A tyrosine flanked by aliphatic and charged side chains stands out on one helical face of the copper-sensing transcriptional repressor CsoR from Ruegeria profundi, the target of this 92-residue minibinder. None of the designs was made or assayed, so all structures and binding effects are predictions.

Target sequence: MTLDTRNSHPQISARLKRANGHLAKVIQMLDDQAPPADIAQQLFAVEKAIAIAKRVLIYDHIEHCLSPDGQSDSPDIESLKTITKYL

Starting binder: DEIEDLIALLRHFIDEIYEVAEAFANGEMSRDEAIDELEDIVKAIKRIIAYGRKRAKKSSKKEARKGAERLLNFLLEAADEAYMEALEKLNQ

Predicted structure:
């Protein structure tokens, strides 16, 4: 983690915290033997929320590395190749 | 070397355009979600191309500059084609 933090990191953290709370509710549904279709629907929503947080993280990194104002004299293109594998 | 890495990133994102269209066609994503993802992808592609053009202009070799610019222009056209095909699928 560099000192150059993005405004989006608090947003990403908030999204992940909400998804974590939602996941805990899904675990409770399993413990309560809720109908499998209801559990699957809620788990799908958690999966999508996590995927959104991941996309925000990765695209913000790309923007930071390639922005003229990002202050990277020689942007680490290999790091971009690495991080985009997780999209 | 740097330009080849950028080209690999561009090819990756062009493939992502097609994957979004397929996810929509398979019912895995709504039309609004697909539009949002396509807009993110296109924005990334344009940033990568703009950076690549800036870097190509710093090359001292005229033939290397011309070659890089031709590749970047070709990939931009490929991305535009992929985007238009994806939009057509979203409108079916």
């Amino acid at each position: 983690m560099t000192l150059d933090t993005r405004n989006s990191h608090p947003q990403i953290s908030a999204r992940l915290k909400r998804a974590n709370g939602h996941l805990a509710k899904v675990i409770q549904m399993l413990d309560d033997q809720a109908p499998p279709a209801d559990i699957a629907q809620q788990l799908f929503a958690v999966e999508k929320a996590i995927a959104i947080a991941k996309r925000v993280l990765i695209y913000d990194h790309i923007e930071h590395c390639l922005s003229p104002d990002g202050q990277s004299d020689s942007p680490d293109i290999e790091s971009l190749k690495t991080i985009t594998k997780y999209l | 070397d740097e330009i080849e890495d950028l080209i690999a990133l561009l090819r990756h994102f062009i493939d992502e355009i097609y994957e979004v269209a397929e996810a929509f066609a398979n019912g895995e994503m709504s039309r609004d979600e697909a539009i949002d993802e396509l807009e993110d992808i296109v924005k990334a592609i344009k940033r990568i191309i703009a950076y690549g053009r800036k870097r190509a202009k710093k090359s001292s070799k005229k033939e290397a500059r011309k070659g890089a610019e031709r590749l970047l222009n070709f990939l931009l056209e490929a991305a535009d084609e992929a985007y238009m095909e994806a939009l057509e699928k979203l409108n079916q």

The starting binder had no reliably modelled position on the target. Each variant was built from the current lead, initially this sequence, and compared with it.

## Variant 1: I41R

I41R, in the binder's second helix, decreased predicted affinity and was dropped. Neither version docked convincingly, so contacts could not explain the difference.

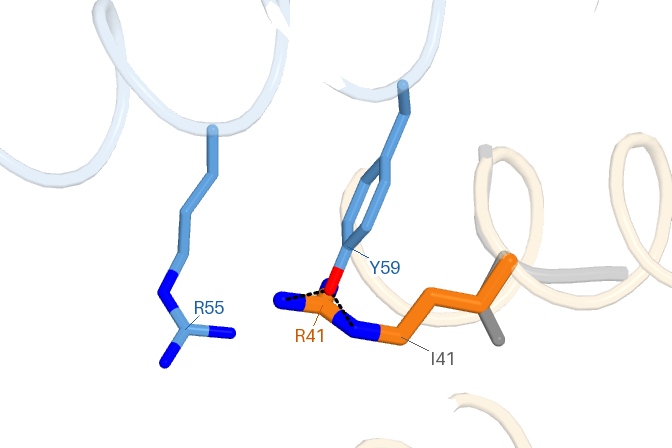
I41R near target Arg55 and Tyr59, with the old binder laid onto the new pose, the old side chain gray, the new one orange and target residues blue. Only one of the repeated predictions is pictured each time, with dashes for its possible hydrogen bonds; the text follows the consensus of the predictions, so the two can differ.

## Variant 2: L9P

The calculation disfavored L9P, in the first helix, and Leu9 stayed. The binding mode remained uncertain, but proline lacks a backbone amide hydrogen and may have disrupted the helix.

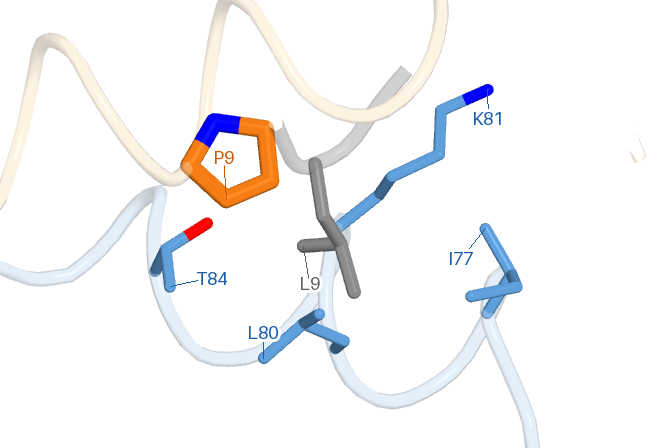
L9P with target Ile77, Leu80, Lys81 and Thr84.

## Variant 3: E2W/E33L

With E2W/E33L, predicted binding was weaker, and the pair was discarded. Each helix traded an acid for a hydrophobic residue, but without a trustworthy complex neither could be blamed.

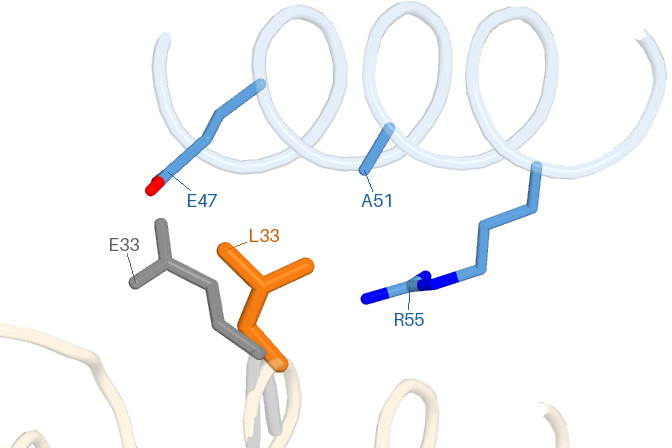
E33L near target Glu47, Ala51 and Arg55, with the old binder laid onto the new pose.

## Variant 4: R47L/K58A

R47L/K58A increased predicted affinity and became the current lead. A defined complex emerged, with binder Leu47 resting against target Leu66 and Glu63, while Ala58, also in the second helix, made no consistent contact. Leucine plausibly suited this partly nonpolar patch better than arginine, although the mutations were not tested separately.

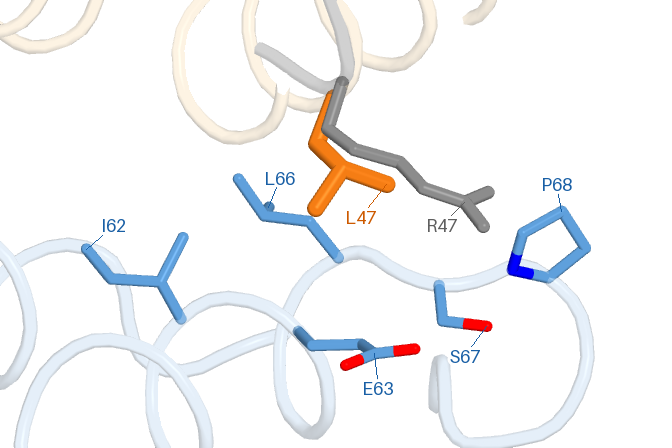
R47L with target Ile62, Glu63, Leu66, Ser67 and Pro68.

## Variant 5: D5E/E16Q/I41F

The modelled interface deteriorated sharply with D5E/E16Q/I41F, which was rejected. In the current lead, binder Asp5 lay against target Ile77 and formed a salt bridge with Lys81, close to the like-charged Glu78. Binder Glu16 had no lasting partner, and Ile41 grazed target Tyr59. The variant no longer docked reliably, and no single mutation could be held responsible.

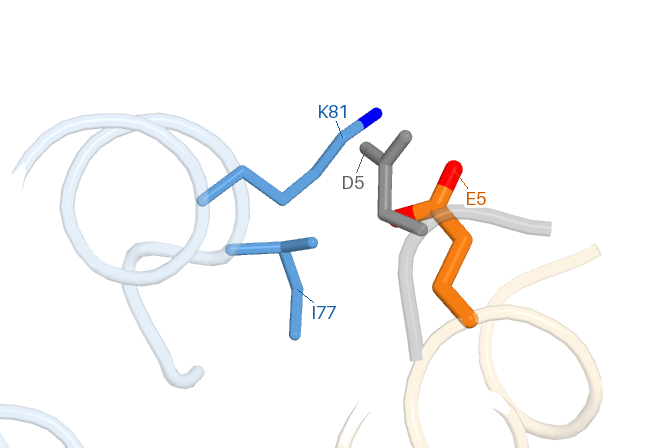
D5E with target Ile77 and Lys81.

## Variant 6: D40Q/I41S

D40Q/I41S was predicted to be very harmful and was not kept. Binder Asp40 had leaned on target Tyr59, with Ile41 at the ring's periphery; afterwards no dependable placement remained. Serine removed nonpolar bulk beside the tyrosine, a possible cause, though Gln40 may have contributed.

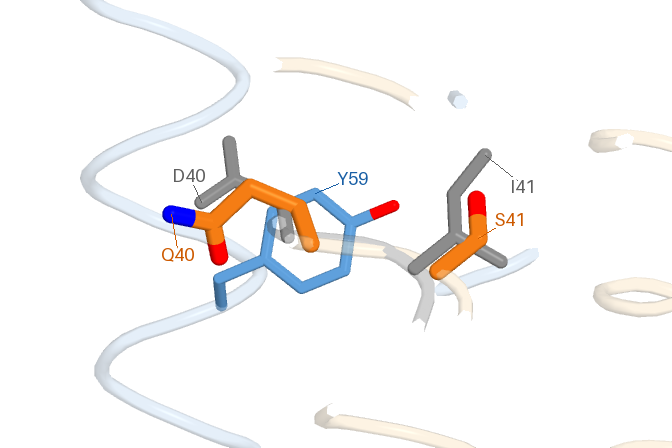
D40Q/I41S near target Tyr59, with the variant laid onto the earlier design's pose.

## Variant 7: E16T

E16T made predicted binding much stronger and was carried forward. Where binder Glu16 had found no stable contact, Thr16 lightly brushed target Arg55 and Tyr59. Elsewhere, binder His12 gained contact with target Leu87, and Glu28 formed a salt bridge with target Lys48. Binder Asp5 lost its hold on target Lys81 but also left the vicinity of Glu78. The smaller, neutral threonine may have let the first helix settle differently, since its own contacts seemed too slight to explain the gain.

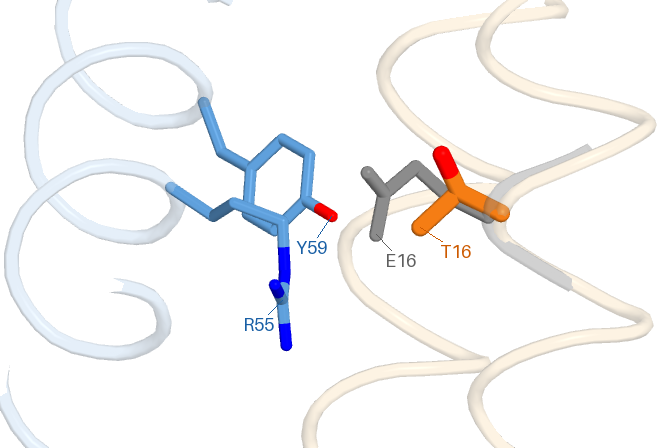
E16T near target Arg55 and Tyr59, with the old binder laid onto the new pose.

## Variant 8: I41T

The calculation strongly disfavored I41T, so isoleucine was retained. Binder Ile41 by now sat firmly against target Tyr59, and with threonine the docking became unreliable. Threonine is also beta-branched, but smaller and more polar. Since every variant replacing Ile41 had fared worse, both its shape and its hydrophobicity probably mattered, whether for the interface or the binder's fold.

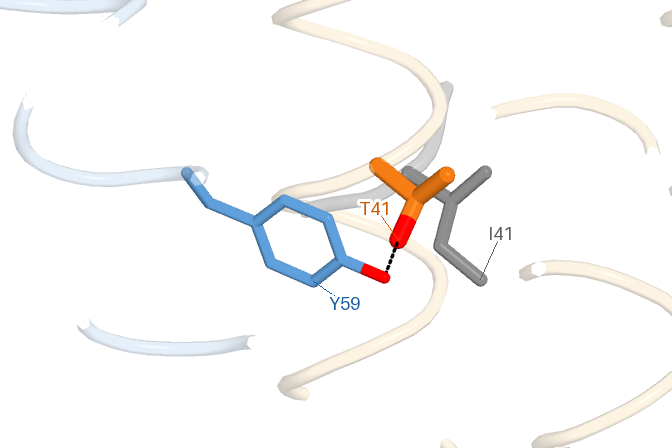
I41T with target Tyr59.

## Variant 9: E22D

E22D left predicted affinity essentially unchanged and was not adopted. Neither acid at this first-helix position engaged the target consistently, which fitted the indifference to side-chain length.

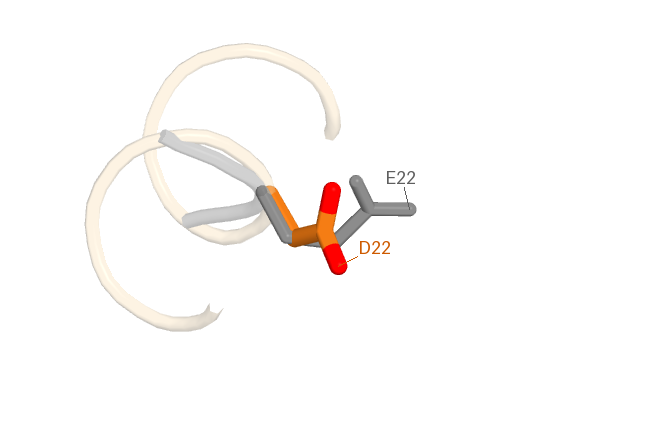
E22D, with no target residue close enough to be drawn.

## Variant 10: F13L/A21G/D40M

The modelled interface improved with F13L/A21G/D40M, the next current lead. Binder Met40 reached target Val56 as well as Tyr59, which Asp40 had already touched. Binder Leu13 kept the phenylalanine's contacts with target Tyr59 and Leu87 but not Ile62, and position 21 stayed out of the interface.

Binder Glu2, Asp5 and Leu9 gained contacts with target Ile77, Lys81 and Ile62, respectively, while the salt bridge from binder Glu28 to target Lys48 disappeared. Replacing a charge with a flexible nonpolar chain beside Val56 and Tyr59 was a plausible benefit, but no variant isolated it.

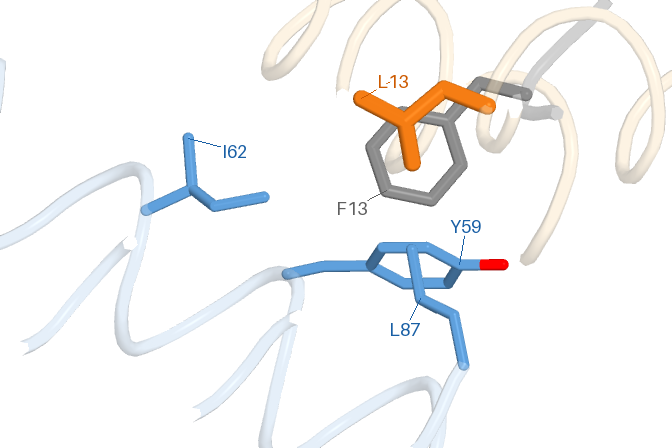
F13L with target Tyr59, Ile62 and Leu87.

## Variant 11: L47K

Predicted affinity fell steeply with L47K, and Leu47 remained. Binder Lys47 still lay against target Glu63 and Leu66 and added a salt bridge to Glu63, while binder Lys43 lost its own. Binder Ala44 also gained a backbone hydrogen bond to that glutamate. These contacts did not obviously account for so large a loss. Together with the starting arginine, the result suggested that a positive charge was poorly accommodated beside target Leu66.

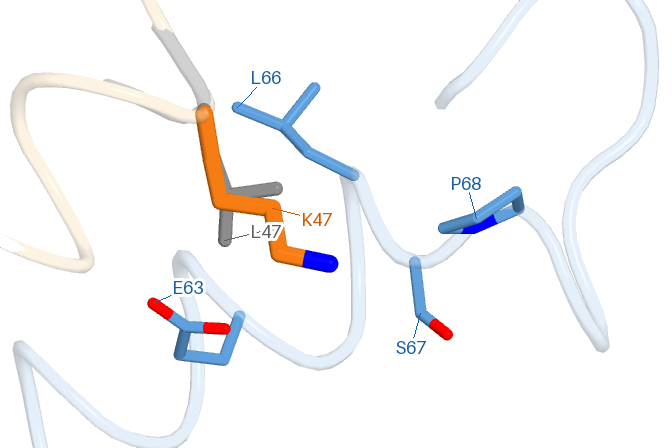
L47K with target Glu63, Leu66, Ser67 and Pro68.

## Variant 12: H12K

H12K was favored by the calculation and joined the current lead. Binder His12 had contacted target Leu87. Lys12 preserved that contact, lay along target Thr84 and hydrogen-bonded to its backbone. The long chain probably offered nonpolar surface while carrying its amino group to a carbonyl near the helix end.

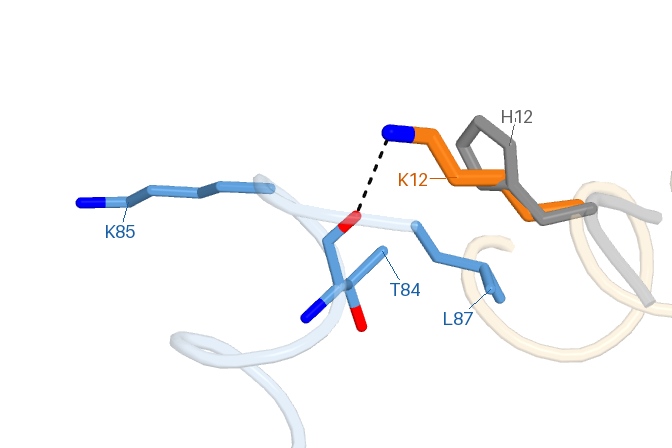
H12K with target Thr84, Lys85 and Leu87.

## Variant 13: K43R

K43R was predicted to be harmless but brought no gain, so lysine stayed. Binder Lys43 had rested on target Glu63 and formed a salt bridge with it, whereas Arg43 only skimmed it. That ion pair therefore appeared dispensable.

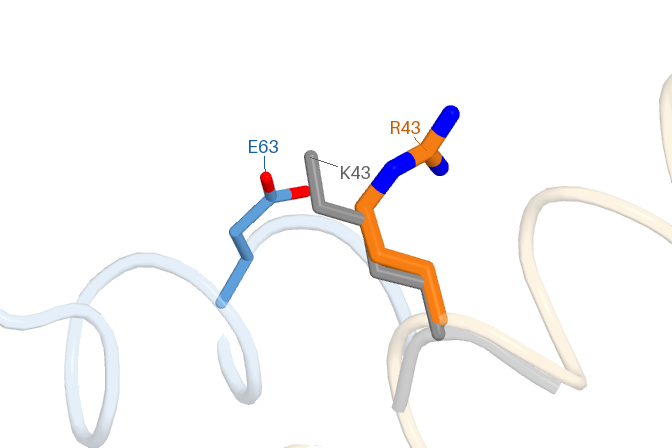
K43R with target Glu63.

## Variant 14: E2M/L9M/E37P

Predicted binding was far weaker with E2M/L9M/E37P, which was set aside. Binder Met2 touched target Ile77 as Glu2 had. Met9 kept target Thr84 but exchanged Ile62 for Leu80 and Lys81. Binder Glu37 had formed a salt bridge with target Arg55 and both lain against and hydrogen-bonded to Tyr59; Pro37 made only glancing contacts, with target Arg15, Ile52, Val56 and Tyr59.

New polar links from binder Asp5, Thr16 and Glu19 to target Lys81, Tyr59 and Arg55, respectively, did not compensate, and binder Lys12 slipped off target Thr84. Proline, replacing a well-connected acid within a helix, was the likeliest culprit but was not tested alone.

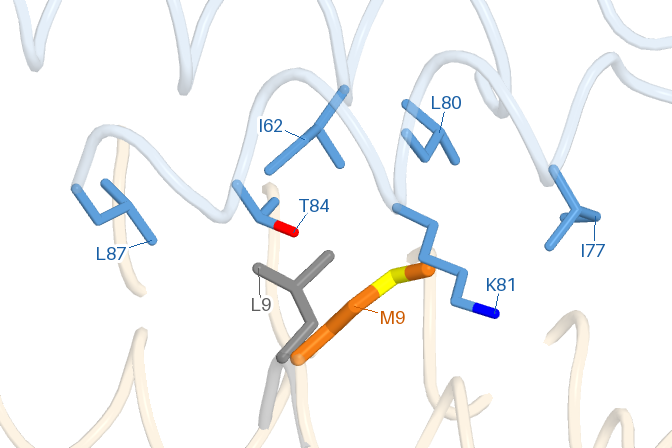
L9M with target Ile62, Ile77, Leu80, Lys81, Thr84 and Leu87.

## Variant 15: E33D

E33D made no appreciable difference to predicted binding and was not taken up. Unlike Glu33, which had no regular partner, binder Asp33 formed a salt bridge with target Arg15, and binder Met29 gained contact with target Ile52. These additions were perhaps too peripheral to matter.

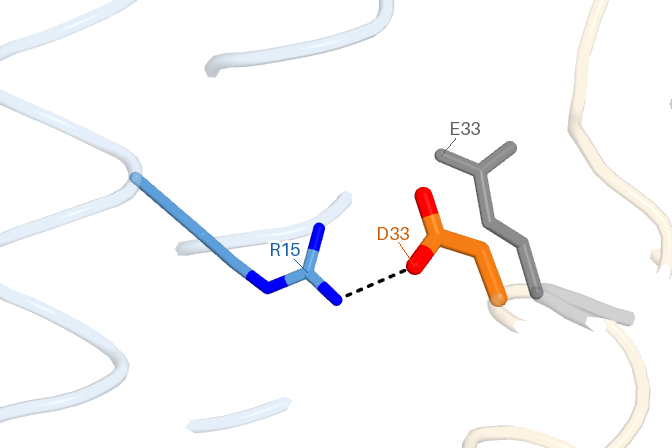
E33D with target Arg15.

## Variant 16: E37D/Y51H

E37D/Y51H caused a large drop in predicted affinity and was not retained. Binder Asp37 preserved the glutamate's interactions with target Arg55 and Tyr59. Binder His51 kept the tyrosine's contacts with target Leu66 and Pro75 but lost Ile77, while binder Met29 gained target Ile52. The smaller, more polar ring probably covered this hydrophobic patch less well, although a cost from shortening the acid could not be excluded.

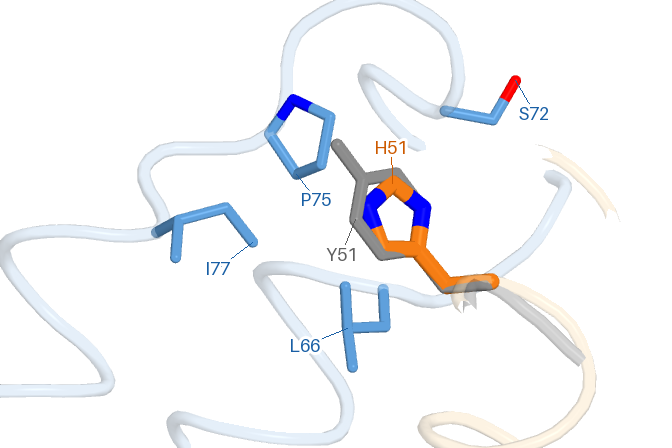
Y51H with target Leu66, Ser72, Pro75 and Ile77.

## The final design and the site

The best design was variant 12, carrying H12K/F13L/E16T/A21G/D40M/R47L/K58A. Its predicted binding was far stronger than the starting binder's, and its interface was modelled with confidence.

Final binder: DEIEDLIALLRKLIDTIYEVGEAFANGEMSRDEAIDELEMIVKAIKLIIAYGRKRAKASSKKEARKGAERLLNFLLEAADEAYMEALEKLNQ

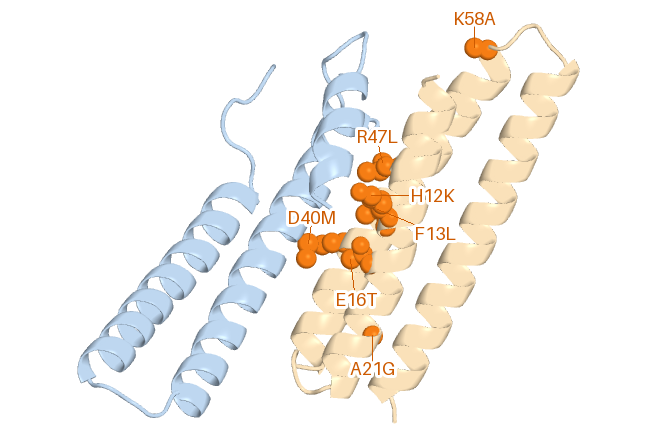
The final complex, with the target pale blue, the binder pale orange and side chains that differ from the start as orange spheres.

The predictions favored nonpolar cover for target Tyr59 and Ile62, supplied by binder Leu9, Leu13, Met40, Ile41, Ala44 and Ile48. Target Leu66, Pro75 and Ile77 continued that surface, met by leucine at binder position 47 and a large aromatic ring at 51. Around this core, the favored design placed an acid at 37 against target Arg55 and Tyr59, a lysine at 12 reaching the backbone of target Thr84, and a small neutral residue at 16. Binder Glu28 also paired with target Lys48.

The calculations argued against replacing Ile41, putting a positive charge at 47 or introducing proline into the helices, and less conclusively against shrinking Tyr51. An added salt bridge was not in itself enough to improve predicted binding.